Designing a minibinder against a putative nucleotidyltransferase

A binder for this putative nucleotidyltransferase from Gammaproteobacteria faces a mostly helical site where exposed hydrophobic side chains lie among charged and polar ones. Covering the greasy parts also takes water away from their polar neighbors, which then need new partners.

Target sequence: MESPARNEIHNESALLEALAELAAENADIAVLWLYGSRATGHATAISDIDLAIAFERHDESAWEHRLRPETLALEWAQSLELPSSQLSIVDINTAPIHLALNIIKADRVLYVRDPSRLAREENRISSIWEIDHLHHQRQAE

Starting minibinder, 67 residues: SEDEEFQKAMEEELEYAVKLKKEKGEEDDEELEKMLRKAKRLIREAVERGYLYRAVRIFDVAIEALQ

The predicted pose of the binder on its target:
Amino acid sequence: MESPARNEIHNESALLEALAELAAENADIAVLWLYGSRATGHATAISDIDLAIAFERHDESAWEHRLRPETLALEWAQSLELPSSQLSIVDINTAPIHLALNIIKADRVLYVRDPSRLAREENRISSIWEIDHLHHQRQAE
Amino acid sequence: SEDEEFQKAMEEELEYAVKLKKEKGEEDDEELEKMLRKAKRLIREAVERGYLYRAVRIFDVAIEALQ
């Protein structure tokens, strides 16, 4: 059995390629972002893998949509042979706005099914942040 | 095992939460049963793989959805 720390540079690149391939195989994934320490270059082999997803389907029940990131994390941790606690998946549409803004600003996109969807999410998140910023500013006055 | 005991406890709590939600009559009983079945299956799969962290995450999400 091979050491998980062996050849970390190739392991990191192979990890990101595998994530992109897993995303491409799932029609419900429109965009996959990497964020957190791995997106900023401050990661080690044991660092968390922080992912955000723009999902395609929004026609299911609220509980199905809420379980979706956890279901995917279970499946991907198994496929990648990772500790399940190392993987974190968030739905970009339900993430706190400050987190969503940080994700799109880091701009570490691992997979895009349709570039126009990526652009729409960037515009949506930027617009929501601007409105929230203006409301906070006015209420402080 | 302790993992199996945790699994059983989480499943029982979900069953009770679904029972209470059905008694309120605000949602479709069939939909609640579908969620319960899916959550229990995912929790079992996570526990069987030794992914206790993930099992607890799935449990928490399902419980919050019932509140």
């Amino acid at each position: 059995m091979e050491s998980p720390a062996r050849n970390e540079i190739h392991n990191e690149s192979a990890l990101l390629e595998a994530l992109a391939e897993l995303a491409a195989e799932n029609a419900d994934i429109a965009v996959l972002w990497l964020y957190g320490s791995r997106a900023t270059g401050h990661a080690t082999a044991i660092s968390d893998i922080d992912l955000a997803i723009a999902f395609e389907r929004h026609d299911e029940s609220a509980w199905e949509h809420r379980l979706r990131p956890e279901t995917l994390a279970l499946e991907w941790a198994q496929s990648l042979e990772l500790p399940s606690s190392q993987l974190s998946i968030v739905d970009i549409n339900t993430a706190p706005i400050h987190l969503a803004l940080n994700i799109i600003k880091a701009d570490r996109v691992l997979y895009v099914r349709d570039p126009s969807r990526l652009a729409r999410e960037e515009n949506r998140i930027s617009s929501i942040w601007e409105i929230d910023h203006l409301h906070h500013q006015r209420q402080a006055e | 095992s302790e993992d199996e005991e945790f699994q059983k406890a989480m499943e029982e709590e979900l069953e009770y939460a679904v029972k209470l939600k059905k008694e309120k009559g605000e949602e479709d009983d069939e939909e609640l049963e579908k969620m319960l079945r899916k959550a229990k299956r995912l929790i079992r799969e996570a526990v069987e793989r030794g992914y206790l962290y993930r099992a607890v995450r799935i449990f928490d999400v399902a419980i919050e959805a019932l509140q």

All structures and outcomes here are computed, and nothing rests on a binding measurement. Each trial mutates the reference, meaning the best binder design so far.

Trial 1, E13→R + R54→Q, gives a large predicted loss. Binder position 13, in helix 1, has no lasting target contact. In helix 3, R54 forms a salt bridge with target E70, rests against A73 and L74, and hydrogen-bonds to the backbone of S84 and L87. Glutamine keeps only the L87 bond, which probably accounts for much of the loss.

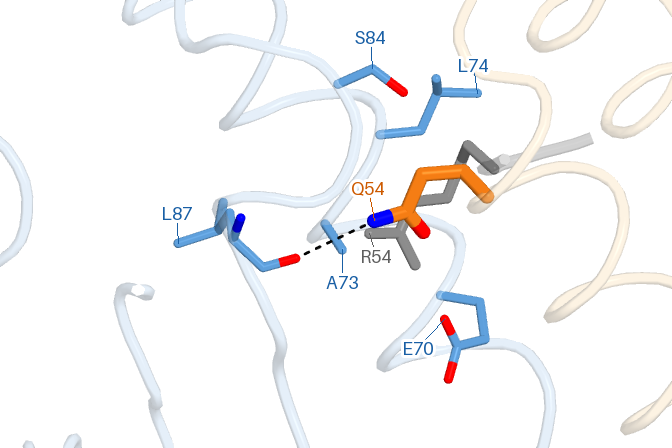
R54→Q, with the old side chain in gray, the new one in orange, and target E70, A73, L74, S84 and L87 in blue. These views use one predicted model apiece and draw its polar contacts as dashes; only those that persist from model to model count as bonds in the text.

Trial 2, K38→F + Y51→L, is strongly disfavored by the calculation. Binder position 38, in helix 2, trades contact with target W63 for L67. The loop tyrosine covers target L74, A77, Q78 and S84, whereas leucine reaches only S84. Either mutation could be responsible.

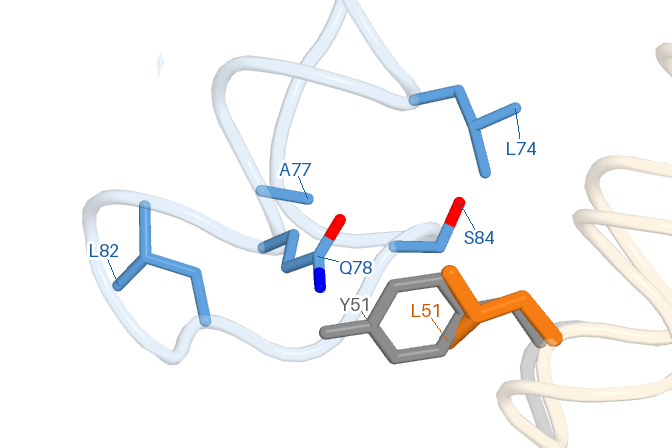
Y51→L beside target L74, A77, Q78 and S84.

In trial 3, L42→V + V61→I makes a much poorer predicted binder. V42 still meets target T71, while I61 keeps target R66 and L67 but leaves E70. Binder E31 also loses its hydrogen bonds to target S61 and W63, although new contacts form elsewhere. Even conservative swaps may shift how the helices sit.

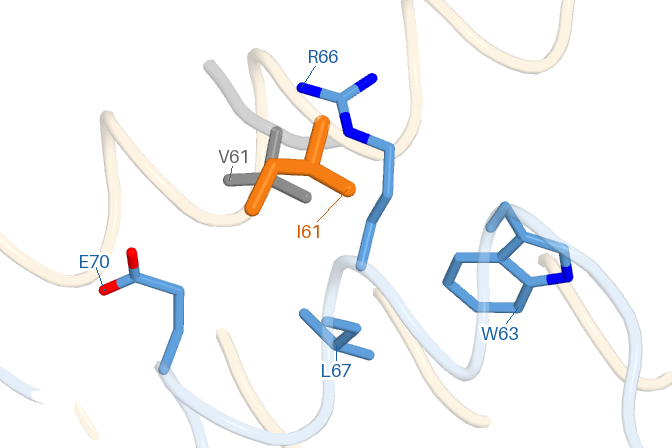
V61→I among target W63, R66, L67 and E70.

Trial 4, Y53→W + A65→E, is predicted to weaken binding. In helix 3, the tryptophan adds target S84 to the existing S85 contact. The glutamate lies against target W63 and R66, which alanine only grazes, and pairs with the charge of R66. Binder R54 slips off target A73, but the contacts do not readily explain the result.

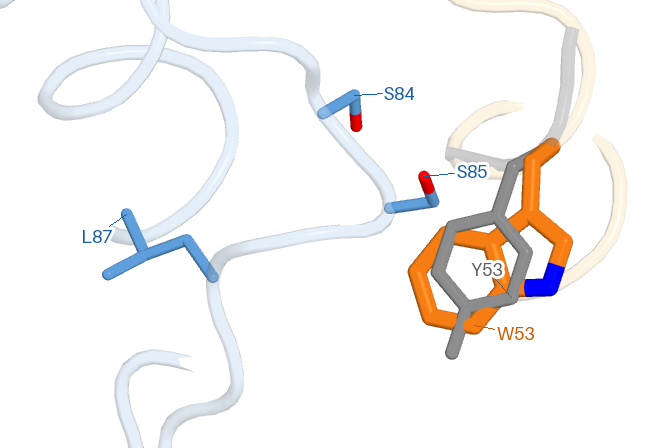
Y53→W near target S84, S85 and L87.

With K38→Q + R49→M in trial 5, predicted binding is sharply reduced. Q38 hydrogen-bonds to target E64 instead of covering W63, and binder E31 also lets go of that tryptophan. M49, in helix 2, touches target L74 and Q78 but lacks the arginine's hydrogen bond to Q78.

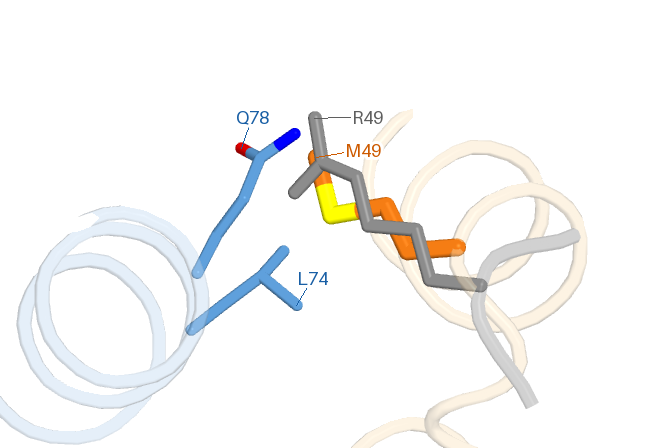
R49→M with target L74 and Q78.

Trial 6, E45→T + Y51→S, is a predicted gain. In helix 2, threonine settles against target L74, which the glutamate hardly reaches, while serine gives up nearly all the tyrosine's contacts. Binder R54 gains another hydrogen bond to target S84. Plausibly threonine's methyl group suits leucine better than a carboxylate does, and the small loop residue leaves R54 room. Both mutations enter the reference.

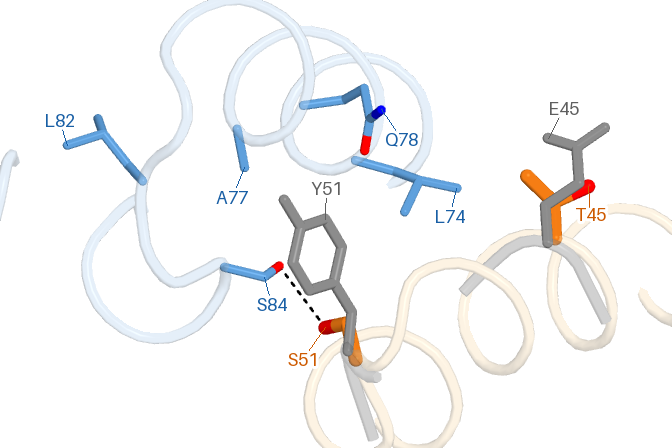
E45→T + Y51→S around target L74, A77, Q78 and S84.

Trial 7, K38→V + A65→I, is favored by the calculation. Valine keeps the contact with target W63, isoleucine extends from W63 to target R66, and binder E31 regains a contact with W63 lost in trial 6. Branched hydrophobic side chains may enclose the indole ring better, though neither mutation is tested alone. Both are carried forward in the new reference.

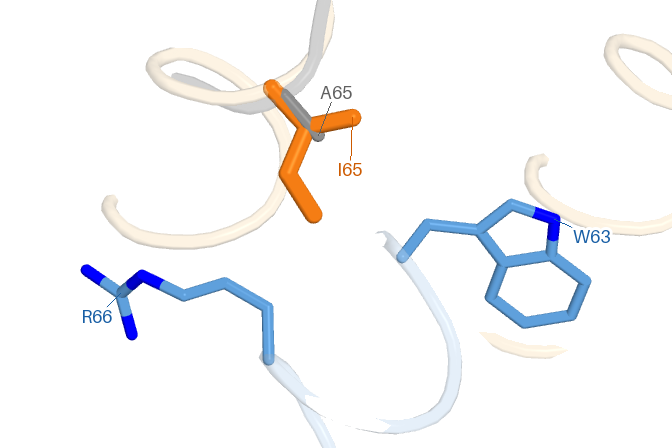
A65→I beside target W63 and R66.

After M10→L + E64→D in trial 8, predicted binding is essentially unchanged, so the reference stays. Binder position 10 makes no persistent target contact, and the shorter acid at binder position 64 preserves the salt bridge to target R66.

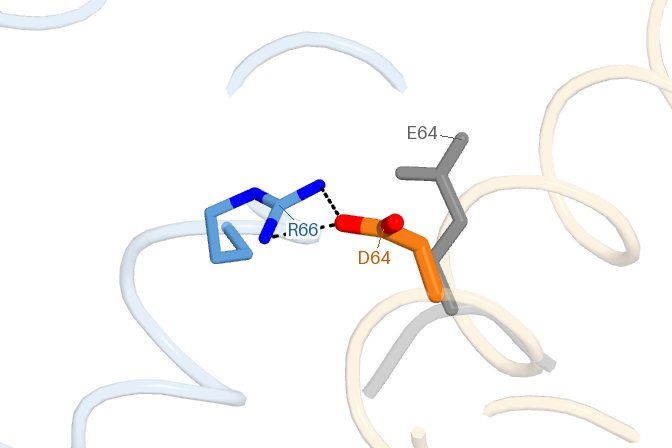
Binder E64→D with target R66.

Trial 9, M35→I + S51→L, yields a poorer predicted binder. I35 stays on target W63, and leucine presses on target S84, which serine only brushes. Packing increases elsewhere, but hydrogen bonds from binder R54 to target S84 and binder E31 to target S61 disappear, perhaps outweighing it.

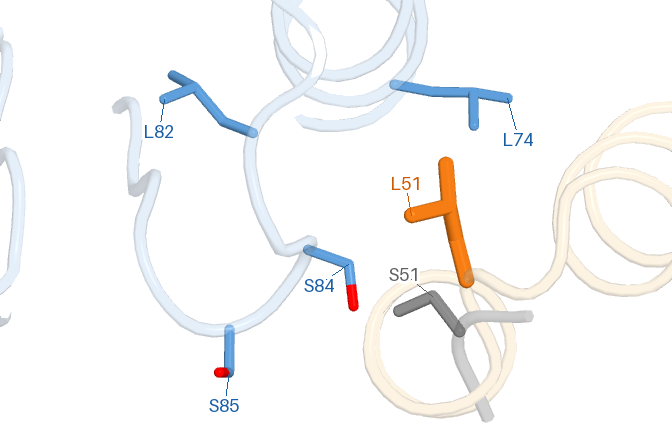
S51→L near target L74, L82, S84 and S85.

Trial 10, E23→A + R54→Q, is predicted to weaken binding greatly. Binder position 23, in helix 1, has no stable partner on the target. Q54 still touches target L74 but loses the E70 salt bridge and the bonds to S84 and L87. A shorter, neutral amide seems unable to span these groups.

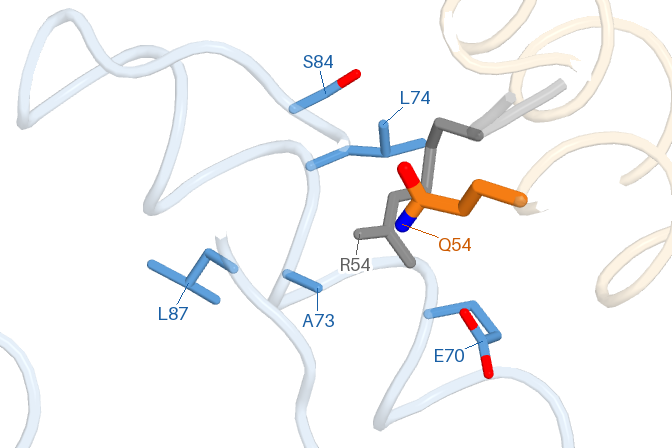
R54→Q among target E70, L74, S84 and L87.

In trial 11, A9→S + R49→S brings a predicted loss. Binder position 9 lies outside the interface. In the current reference, R49 hydrogen-bonds to the backbone of target L74 and leans on Q78. Serine retains only the Q78 contact, presumably being too short for the bond.

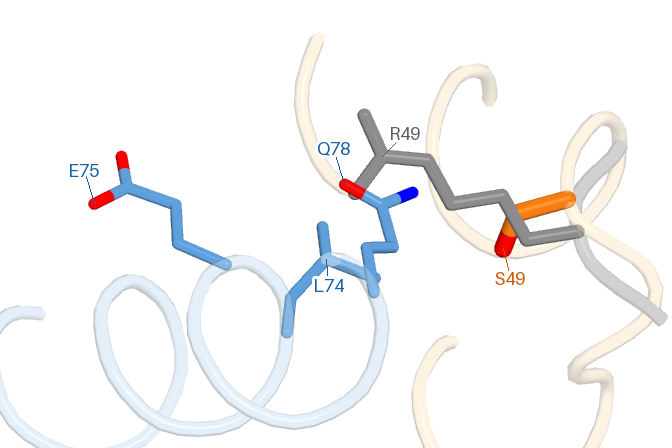
R49→S beside target L74, E75 and Q78.

Trial 12, R49→S + S51→L, is heavily disfavored by the calculation. No reliable bound arrangement emerges, so the new contacts cannot be read. Each mutation appears in an earlier predicted loss, and their costs may add up.

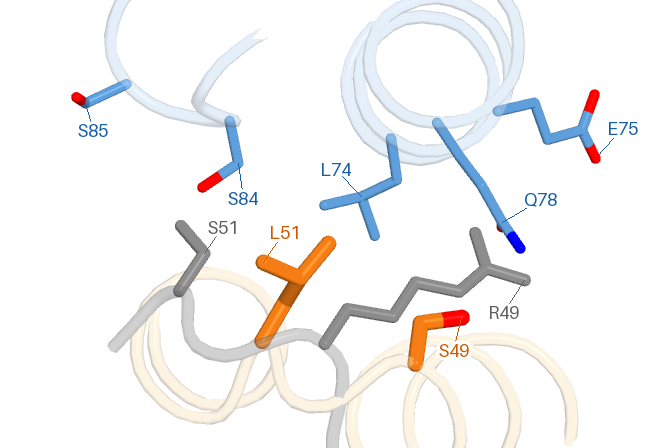
R49→S + S51→L with target L74, Q78, S84 and S85.

Trial 13, E31→D + R54→Q, produces a far poorer predicted binder. In helix 2, aspartate keeps the hydrogen bond to target W63 but loses the packing there and the bond to S61. Q54 hydrogen-bonds to target E70, apparently a poor substitute for a salt bridge and backbone bonds.

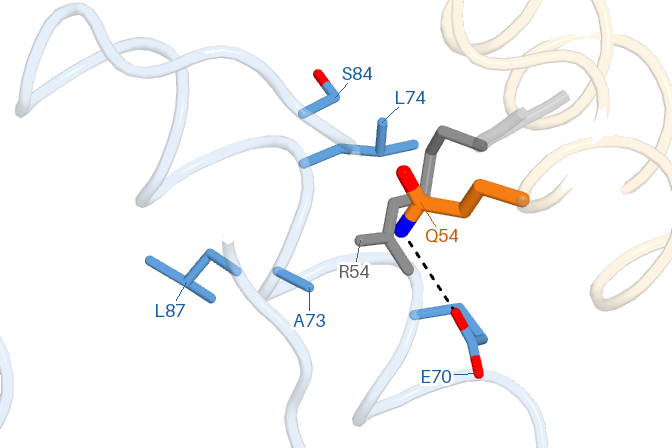
R54→Q near target E70, A73, L74, S84 and L87.

With R49→E + E64→S in trial 14, predicted binding is reduced. E49 cannot donate the hydrogen bond to the target L74 backbone and scarcely reaches L74 or Q78. Binder S64 replaces the salt bridge to target R66 with a hydrogen bond. Both changes may contribute.

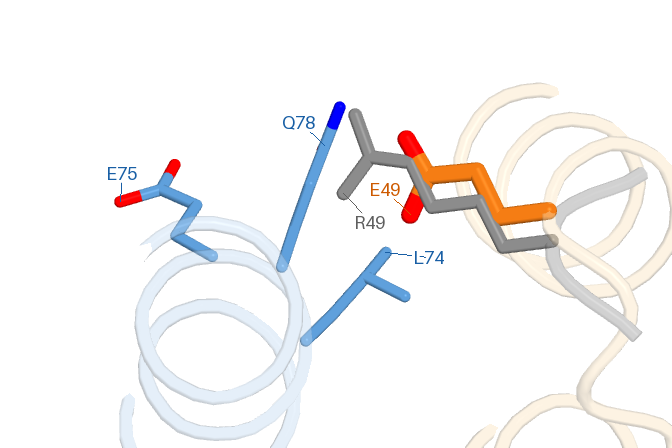
R49→E with target L74, E75 and Q78.

Trial 15, V38→F + V61→Y, is a large predicted loss. Both rings keep the valines' contacts, with F38 adding target L67 and Y61 adding target E70. The contacts alone do not explain this, although the extra bulk may keep the helices from seating well.

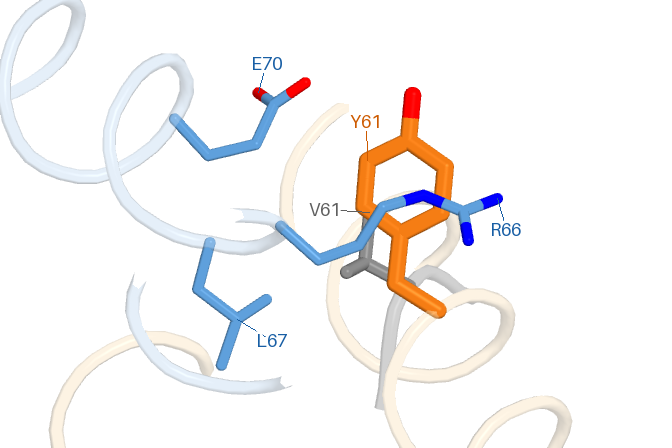
V61→Y beside target R66, L67 and E70.

In trial 16, M35→I + R54→Q greatly reduces predicted binding. Isoleucine lies on target W63 as methionine does. Glutamine touches target L74 and S84 but makes none of the arginine's polar bonds, again the likely cause.

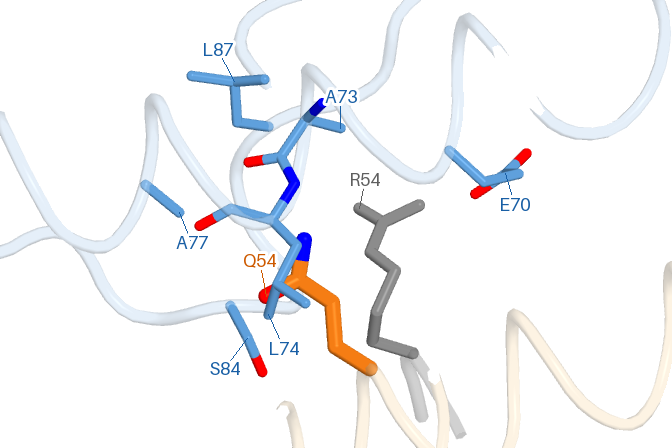
R54→Q among target E70, L74, A77, S84 and L87.

The best design overall is the reference from trial 7, a better predicted binder than the start, carrying K38→V + E45→T + Y51→S + A65→I: SEDEEFQKAMEEELEYAVKLKKEKGEEDDEELEKMLRVAKRLIRTAVERGSLYRAVRIFDVAIEILQ

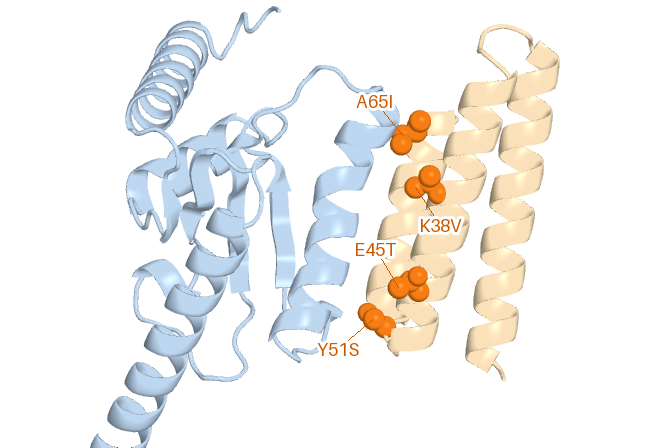
The final complex, with the target in pale blue, the binder in pale orange and the side chains changed from the start as orange spheres.

The predictions most consistently favor arginine at binder position 54, linking target E70 to the backbone of S84 and L87. Every design with glutamine there is a large predicted loss, whatever the accompanying mutation. They also favor a long hydrogen-bond donor at binder position 49, and an acid of either length at binder position 64 facing target R66. Binder R57 supplies a further salt bridge to target E70, though it is never varied.

For the hydrophobic patches, the favored design surrounds target W63 with binder M35, V38 and I65, while binder E31 hydrogen-bonds to target S61 and W63. Binder T45 and A46 cover target L74, L42 meets target T71, V61 sits on target R66 and L67, and loop position 51 stays small. Because the mutations come in pairs, the things to avoid are inferences: phenylalanine at binder position 38, leucine at 51, larger residues at 61, and extra packing that costs hydrogen bonds.